# Substitutions in a minibinder against a rubrerythrin diiron-binding protein

The target is a rubrerythrin diiron-binding domain-containing protein from Desulfallaceae.

Target sequence: MTGQLLTELDVYRIAITNEMRGASFYSSMAANSTDDKTKAIFHKLAEEEKEHHKAFQAILQKAEEITAEPLNKQTASYLKTLSENSVFPVEMNDLVARITPNQALAMGIQAEKDSILLYQELYIHTSSADVKDMLSKLLQEEKLHLVELREQYEELQS

Starting binder sequence: MSRRSRLPSAGGRFLFVQMYLWFRAADRAAGGDDLDDDFDFDDLSEDEFERAYRQLERYLARNLPDQPWLLDELAWIRR

Every complex described here is a computed model, and every binding outcome is a prediction rather than a measurement.

## Trial 1: W22Q + E73A

W22, on the binder's first helix, lies against target R21, F88, P89 and V90. E73, on its third helix, hydrogen-bonds to target H53 and Q57.

Predicted affinity is lower, so the starting design remains the running best. The variant has no reliable placement on the target. The likely costs are a broad aromatic surface and hydrogen bonds that an alanine side chain cannot make.

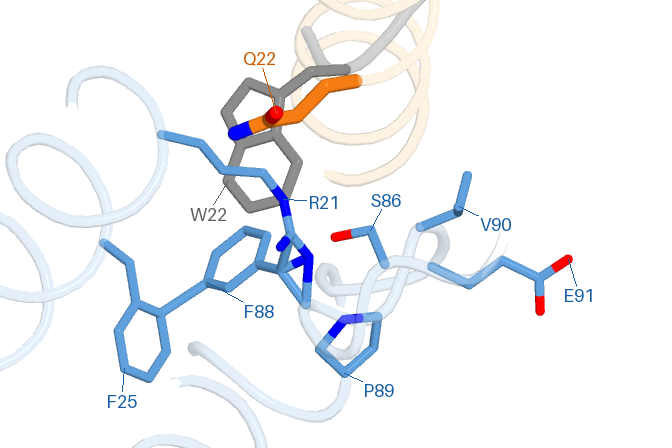
W22Q with target R21, F88, P89 and V90, showing the old side chain in gray, the new one in orange and the target residues in blue. The close-ups each come from a single predicted structure, whose polar contacts are dashed; the description keeps to bonds found in a majority of the models.

## Trial 2: W69D + E73H

Binder W69 rests against target M20, A23, S24 and K50. One turn along helix 3, E73 bonds to target H53 and Q57.

Computed binding goes down sharply, and the pair is dropped. The new contacts are uncertain, but a short, charged aspartate is probably a poor cover for the target's nonpolar M20 and A23.

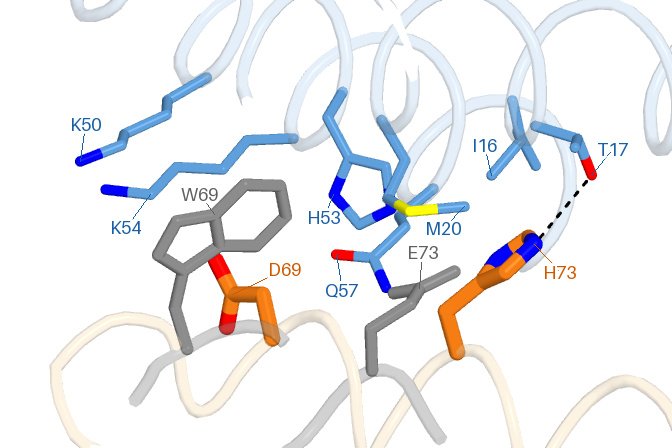
W69D + E73H with target M20, K50, H53 and Q57.

## Trial 3: M19L + W76F

M19 in binder helix 1 contacts target M20, while W76 in helix 3 lies along target Q57 and Q61.

The variant is predicted to bind much more weakly and is set aside. Its binding mode is unresolved. Both substitutions preserve hydrophobic character, which suggests that reach or shape matters at one or both sites.

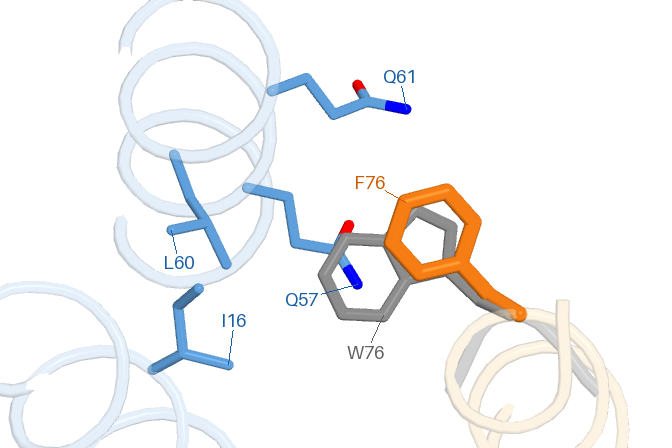
W76F overlaid on the earlier design's pose, with target I16, Q57, L60 and Q61.

## Trial 4: N63E + L70A

N63 in binder helix 2 only grazes target N93. L70 in helix 3 sits against target M20.

Predicted affinity is far lower, leaving the starting design in place. No dependable geometry emerges. Trimming leucine may leave a gap beside target M20, though the added negative charge could also contribute.

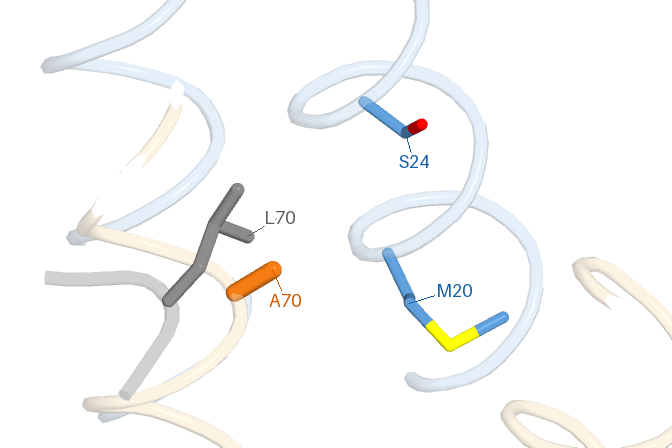
L70A with target M20 and S24.

## Trial 5: W69F + E73S

Binder W69 covers target M20, A23, S24 and K50, and binder E73 hydrogen-bonds to target H53 and Q57.

This design is predicted to bind much more tightly and becomes the running best. F69 retains target A23, S24 and K50, and S73 still bonds to target H53, while their links to target M20 and Q57 go. Elsewhere, binder F14 leaves target I14, W76 leaves target Q61, and Q18 loses a backbone hydrogen bond with target R21.

Contacts alone do not explain the gain. The smaller side chains may let helix 3 seat more comfortably, but neither can be credited separately.

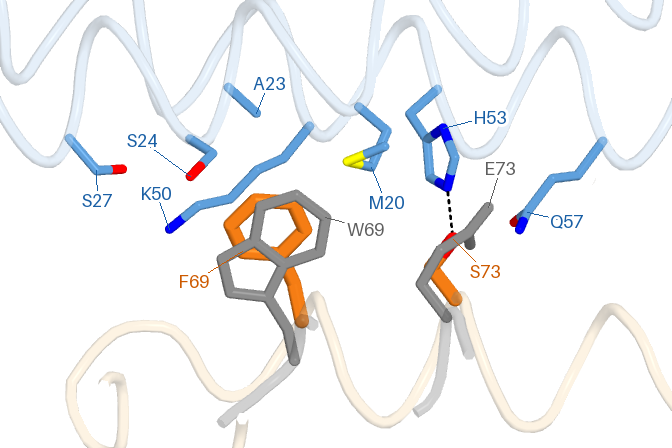
W69F + E73S with target M20, A23, S24, K50, H53 and Q57.

## Trial 6: F14I + L70Q

F14 in binder helix 1 leans on target R13, and binder L70 meets target M20.

Computed binding goes down steeply, so neither substitution is kept. The model cannot place the variant with confidence. Plausibly, isoleucine lacks the flat face that suits arginine, and glutamine is too polar beside methionine.

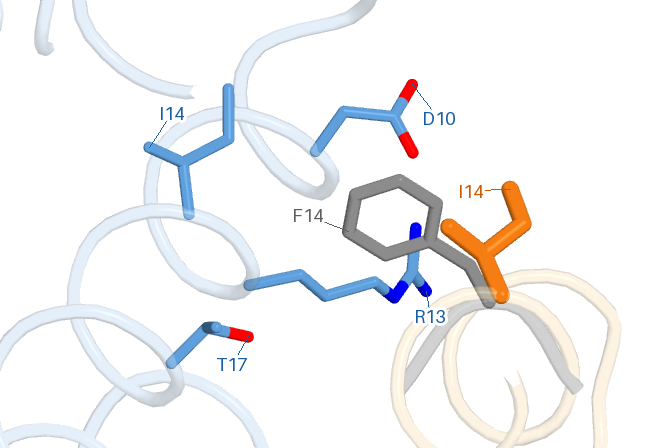
F14I overlaid on the earlier design's pose, with target D10, R13, I14 and T17.

## Trial 7: G11S + F69M + W76R

G11 in binder helix 1 just brushes target R13. On helix 3, F69 contacts target A23, S24 and K50, and W76 now contacts target I16 and Q57.

Predicted affinity is much lower, and the running best stands. The new interface is undefined, but removing both of these rings from helix 3 probably sacrifices useful packing.

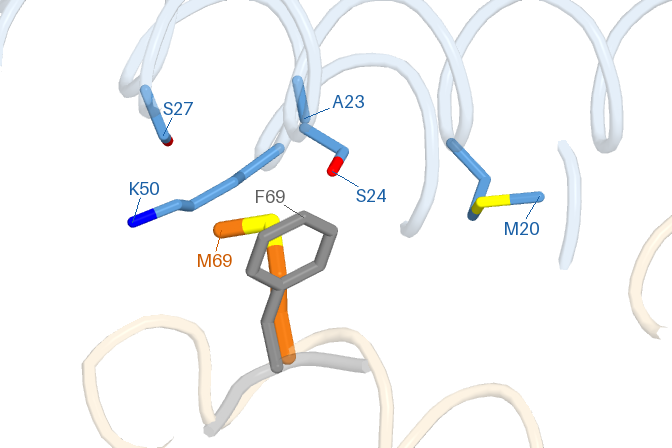
F69M overlaid on the earlier design's pose, with target A23, S24 and K50.

## Trial 8: A25S + F69Y + R79N

A25 in binder helix 1 touches target V90, and F69 occupies the target's A23, S24 and K50 patch. The binder's terminal R79 has only a glancing contact with target Q61.

The combination is predicted to bind far more weakly and is discarded. With no trustworthy pose, one possible explanation is that the added hydroxyls shed water without finding hydrogen-bond partners.

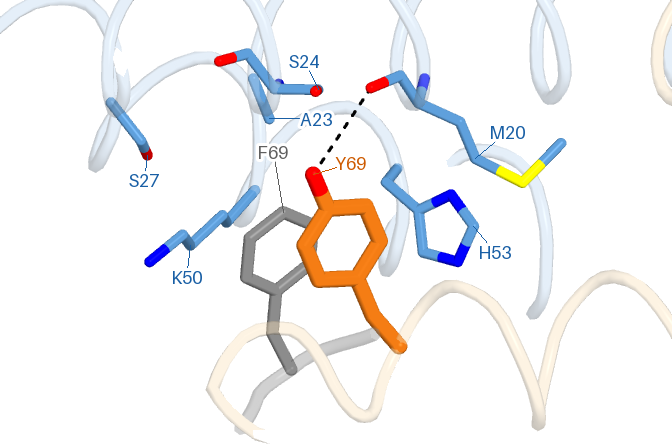
F69Y with target M20, A23, S24, K50 and H53.

## Trial 9: F23R + F69N

In the running best, F23 on binder helix 1 presses against target M20, and F69 against target A23, S24 and K50.

Computed binding goes down by a wide margin, and both phenylalanines stay. The variant's contacts cannot be assigned. Charged or polar groups likely make poor replacements for rings around the target's M20 and A23.

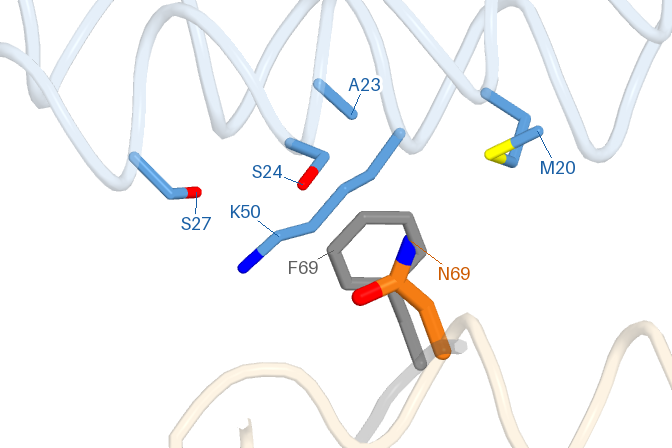
F69N overlaid on the earlier design's pose, with target M20, A23, S24 and K50.

## Trial 10: A26L + F69L + R79Y

A26 in binder helix 1 skims target V90 and N93. Binder F69 rests on target A23, S24 and K50, and binder R79 scarcely reaches target Q61.

With predicted affinity far lower, the set is rejected. No clear binding mode results. Leucine may fit the phenylalanine site badly despite being hydrophobic, although the other substitutions confound that reading.

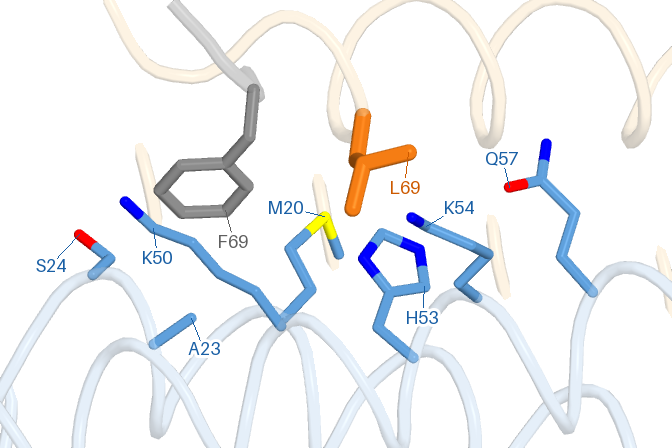
F69L with target M20, A23, S24, K50 and H53.

## Trial 11: W22Y + F69W + S73E

Binder W22 contacts target R21, S24 and V90 and hydrogen-bonds to the target's F88 backbone. The other substitutions restore starting residues in place of F69, beside target A23, S24 and K50, and S73, bonded to target H53.

This variant is predicted to bind more weakly and is not retained. Y22 keeps target R21 and V90, loses target S24 and shifts its hydrogen bond to the target's P89 backbone. W69 trades target S24 for M20, and E73 regains target Q57. Binder Q18 picks up target T17, while W76 leaves target I16. Undoing trial 5 could account for the decline, so the effect of tyrosine remains open.

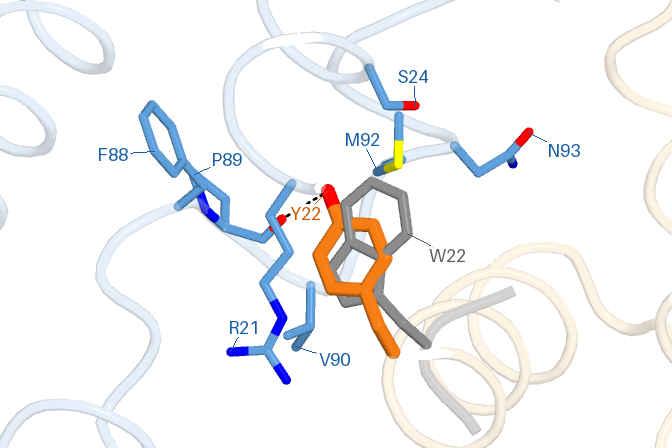
W22Y with target R21, S24, F88, P89 and V90.

## Trial 12: F69Y + W76Y

Both rings belong to binder helix 3, with F69 facing target A23, S24 and K50, and W76 facing target I16 and Q57.

Computed binding goes down heavily, and the running best is unchanged. The pose is unreliable. As in trial 8, a hydroxyl at binder position 69 may be unwelcome, but again it does not come alone.

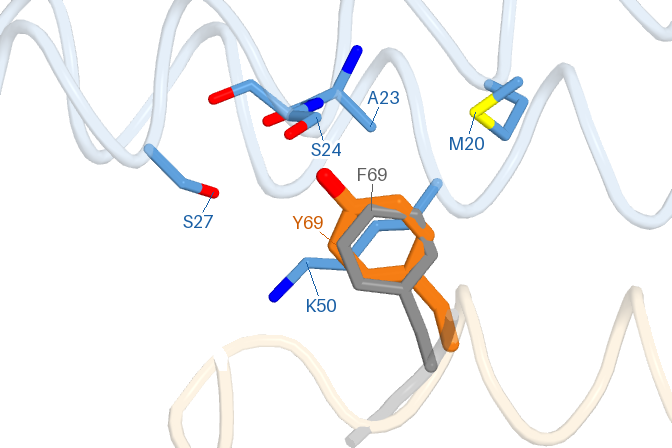
F69Y overlaid on the earlier design's pose, with target A23, S24, S27 and K50.

## Trial 13: F14L + A26N

On binder helix 1, F14 lies against target R13, and A26 makes faint contact with target V90 and N93.

Predicted affinity is much lower, so both are left as they were. N26 reaches target V90 and hydrogen-bonds to the backbone of target E91 and M92, and binder Q18 recovers its backbone bond with target R21. However, L14 merely grazes target D10, and binder S73 loses its packing against target H53. Losing the ring against target R13 may outweigh the new hydrogen bonds.

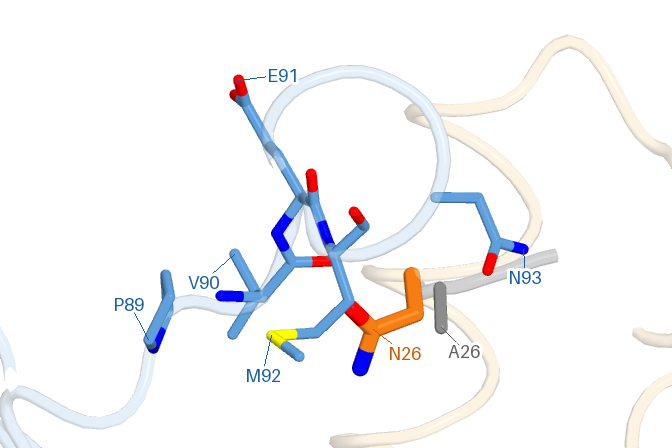
A26N with target V90, E91, M92 and N93.

## Trial 14: G11Q + A26I + A29N

All three sites are small residues on binder helix 1. G11 brushes target R13, A26 skims target V90 and N93, and A29 contacts target D94.

Computed binding goes up, making this the running best. Q11 lies against target L9, L60 and E64 and hydrogen-bonds to target R13. I26 settles against target V90 and N93, and N29 moves to target V90 and E91. Binder S9 gains a hydrogen bond to target E64 and Q18 meets target T17, although binder L15, F23 and S73 lose packing against target R13, M20 and H53, respectively.

The larger side chains probably fill unused space at both ends of the helix, though their shares cannot be separated.

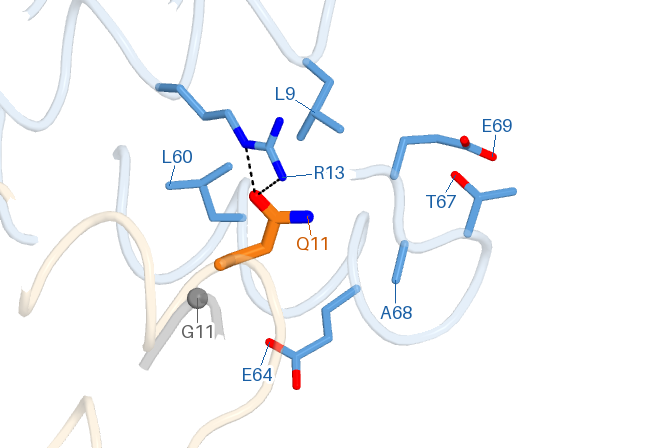
G11Q with target L9, R13, L60 and E64.

## Trial 15: L15Y + F23Y

In binder helix 1, L15 nestles against target I16 and H53, while F23 now only brushes target M20 and S24.

The design is predicted to bind far more weakly and goes no further. Its placement is uncertain, but tyrosine may be too bulky or polar for the space beside target I16.

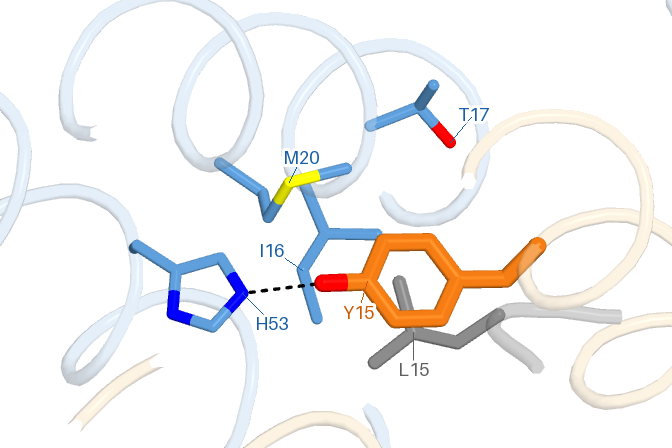
L15Y with target I16, T17, M20 and H53.

## Trial 16: L15Y + Q67H

Binder L15 contacts target I16 and H53. Q67, in the loop before binder helix 3, hydrogen-bonds to target S24 and S28 and rests against target S27.

Predicted affinity is again far lower, and the pair is dropped. No firm pose is available. L15Y is a suspect shared with the previous trial, and histidine may also miss the hydrogen-bond geometry of the more flexible glutamine.

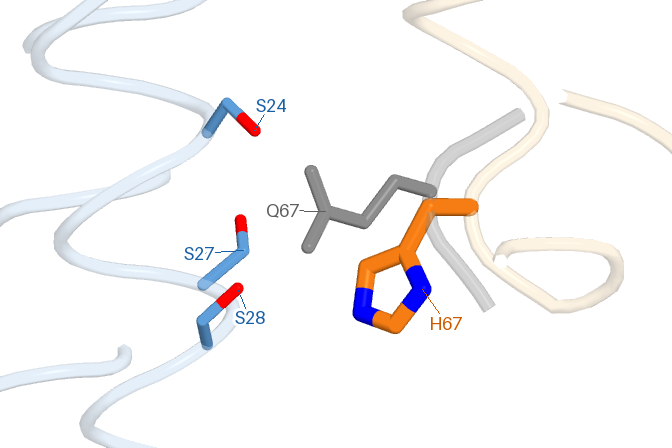
Q67H overlaid on the earlier design's pose, with target S24, S27 and S28.

## Trial 17: Y59F + D66N

Y59 in binder helix 2 has no consistent target contact, and the binder's loop residue D66 hardly touches target A31.

Computed binding is essentially unchanged, so the running best stays. F59 meets target M92, while N66 remains marginal. Binder I26 trades target N93 for F88, S73 gains a bond to target Q57, and N29 loses target E91. These shifts may cancel out or simply matter little.

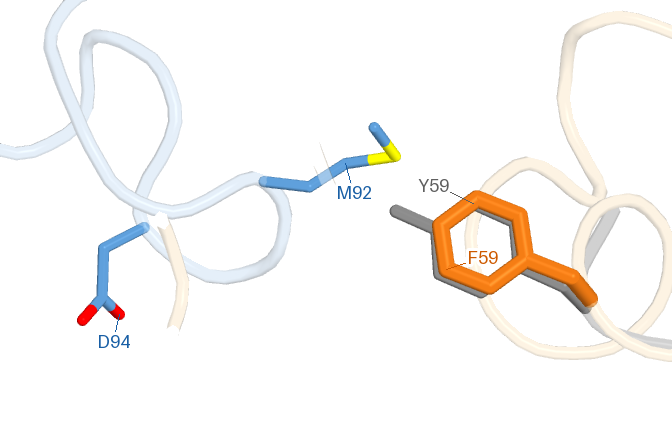
Y59F with target M92 and D94.

## Trial 18: Q11G + G12R

Binder Q11 contacts target L9, L60 and E64 and hydrogen-bonds to target R13. Its helix 1 neighbor G12 only just reaches target E64.

Predicted affinity is higher, and both substitutions are carried forward. R12 forms a salt bridge with target E64, while G11 merely grazes target R13 and L71. Binder F14, L15 and Q18 gain packing against target K80, R13 and S83, respectively, whereas binder S9, Q18 and R79 lose contacts with target E64, T17 and Q61.

The charge pair is a plausible source of the gain, though restoring glycine may also help the helix reseat.

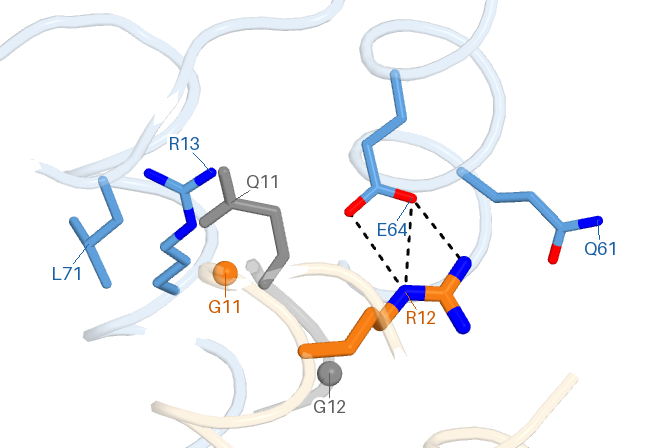
Q11G + G12R with the old binder overlaid on the new pose, beside target R13, Q61, E64 and L71.

## The overall best design

The best design carries G12R + A26I + A29N + W69F + E73S. It is predicted to bind much more tightly than the starting design, and its interface is modeled with confidence.

Final binder sequence: MSRRSRLPSAGRRFLFVQMYLWFRAIDRNAGGDDLDDDFDFDDLSEDEFERAYRQLERYLARNLPDQPFLLDSLAWIRR

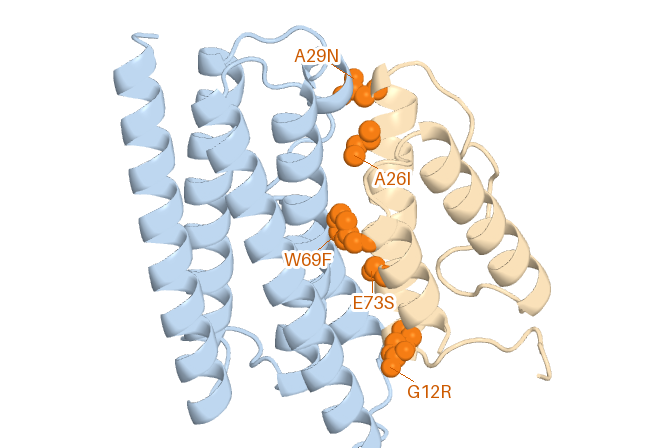
The whole final complex, with the target in pale blue, the binder in pale orange and the side chains that differ from the start as orange spheres.

## What this target wants from a binder

Every trial combines substitutions, so preferences at single positions are inferences.

At the center, the predictions favor hydrophobic cover for target M20, supplied by binder M19, W22, F23 and L70, with binder L15 against target R13 and I16. Tryptophan seems to suit binder position 22 because it also hydrogen-bonds to the target's F88 backbone.

Early in binder helix 1, they favor an arginine at 12 opposite target E64 and a phenylalanine at 14, which ends up against target L71, L79 and K80. At the other end, binder A25, I26 and N29 follow the target's surface from V90 to N93, with the nonpolar side chains against the valine.

In and just before binder helix 3, they favor glutamine at 67 to bond with target S24 and S28, and phenylalanine at 69 against target A23, S24 and K50. These go with a small, polar serine at 73 for target H53 and a broad tryptophan at 76 over target Q57, L60 and Q61.

The predictions argue against combinations that shrink binder L70 or make it polar, put tyrosine at 15, remove the ring at 14 or 22, or replace F23, F69 or W76, even with similar residues. Extra hydrogen bonds do not by themselves ensure higher predicted affinity, and side-chain fit appears to matter at least as much.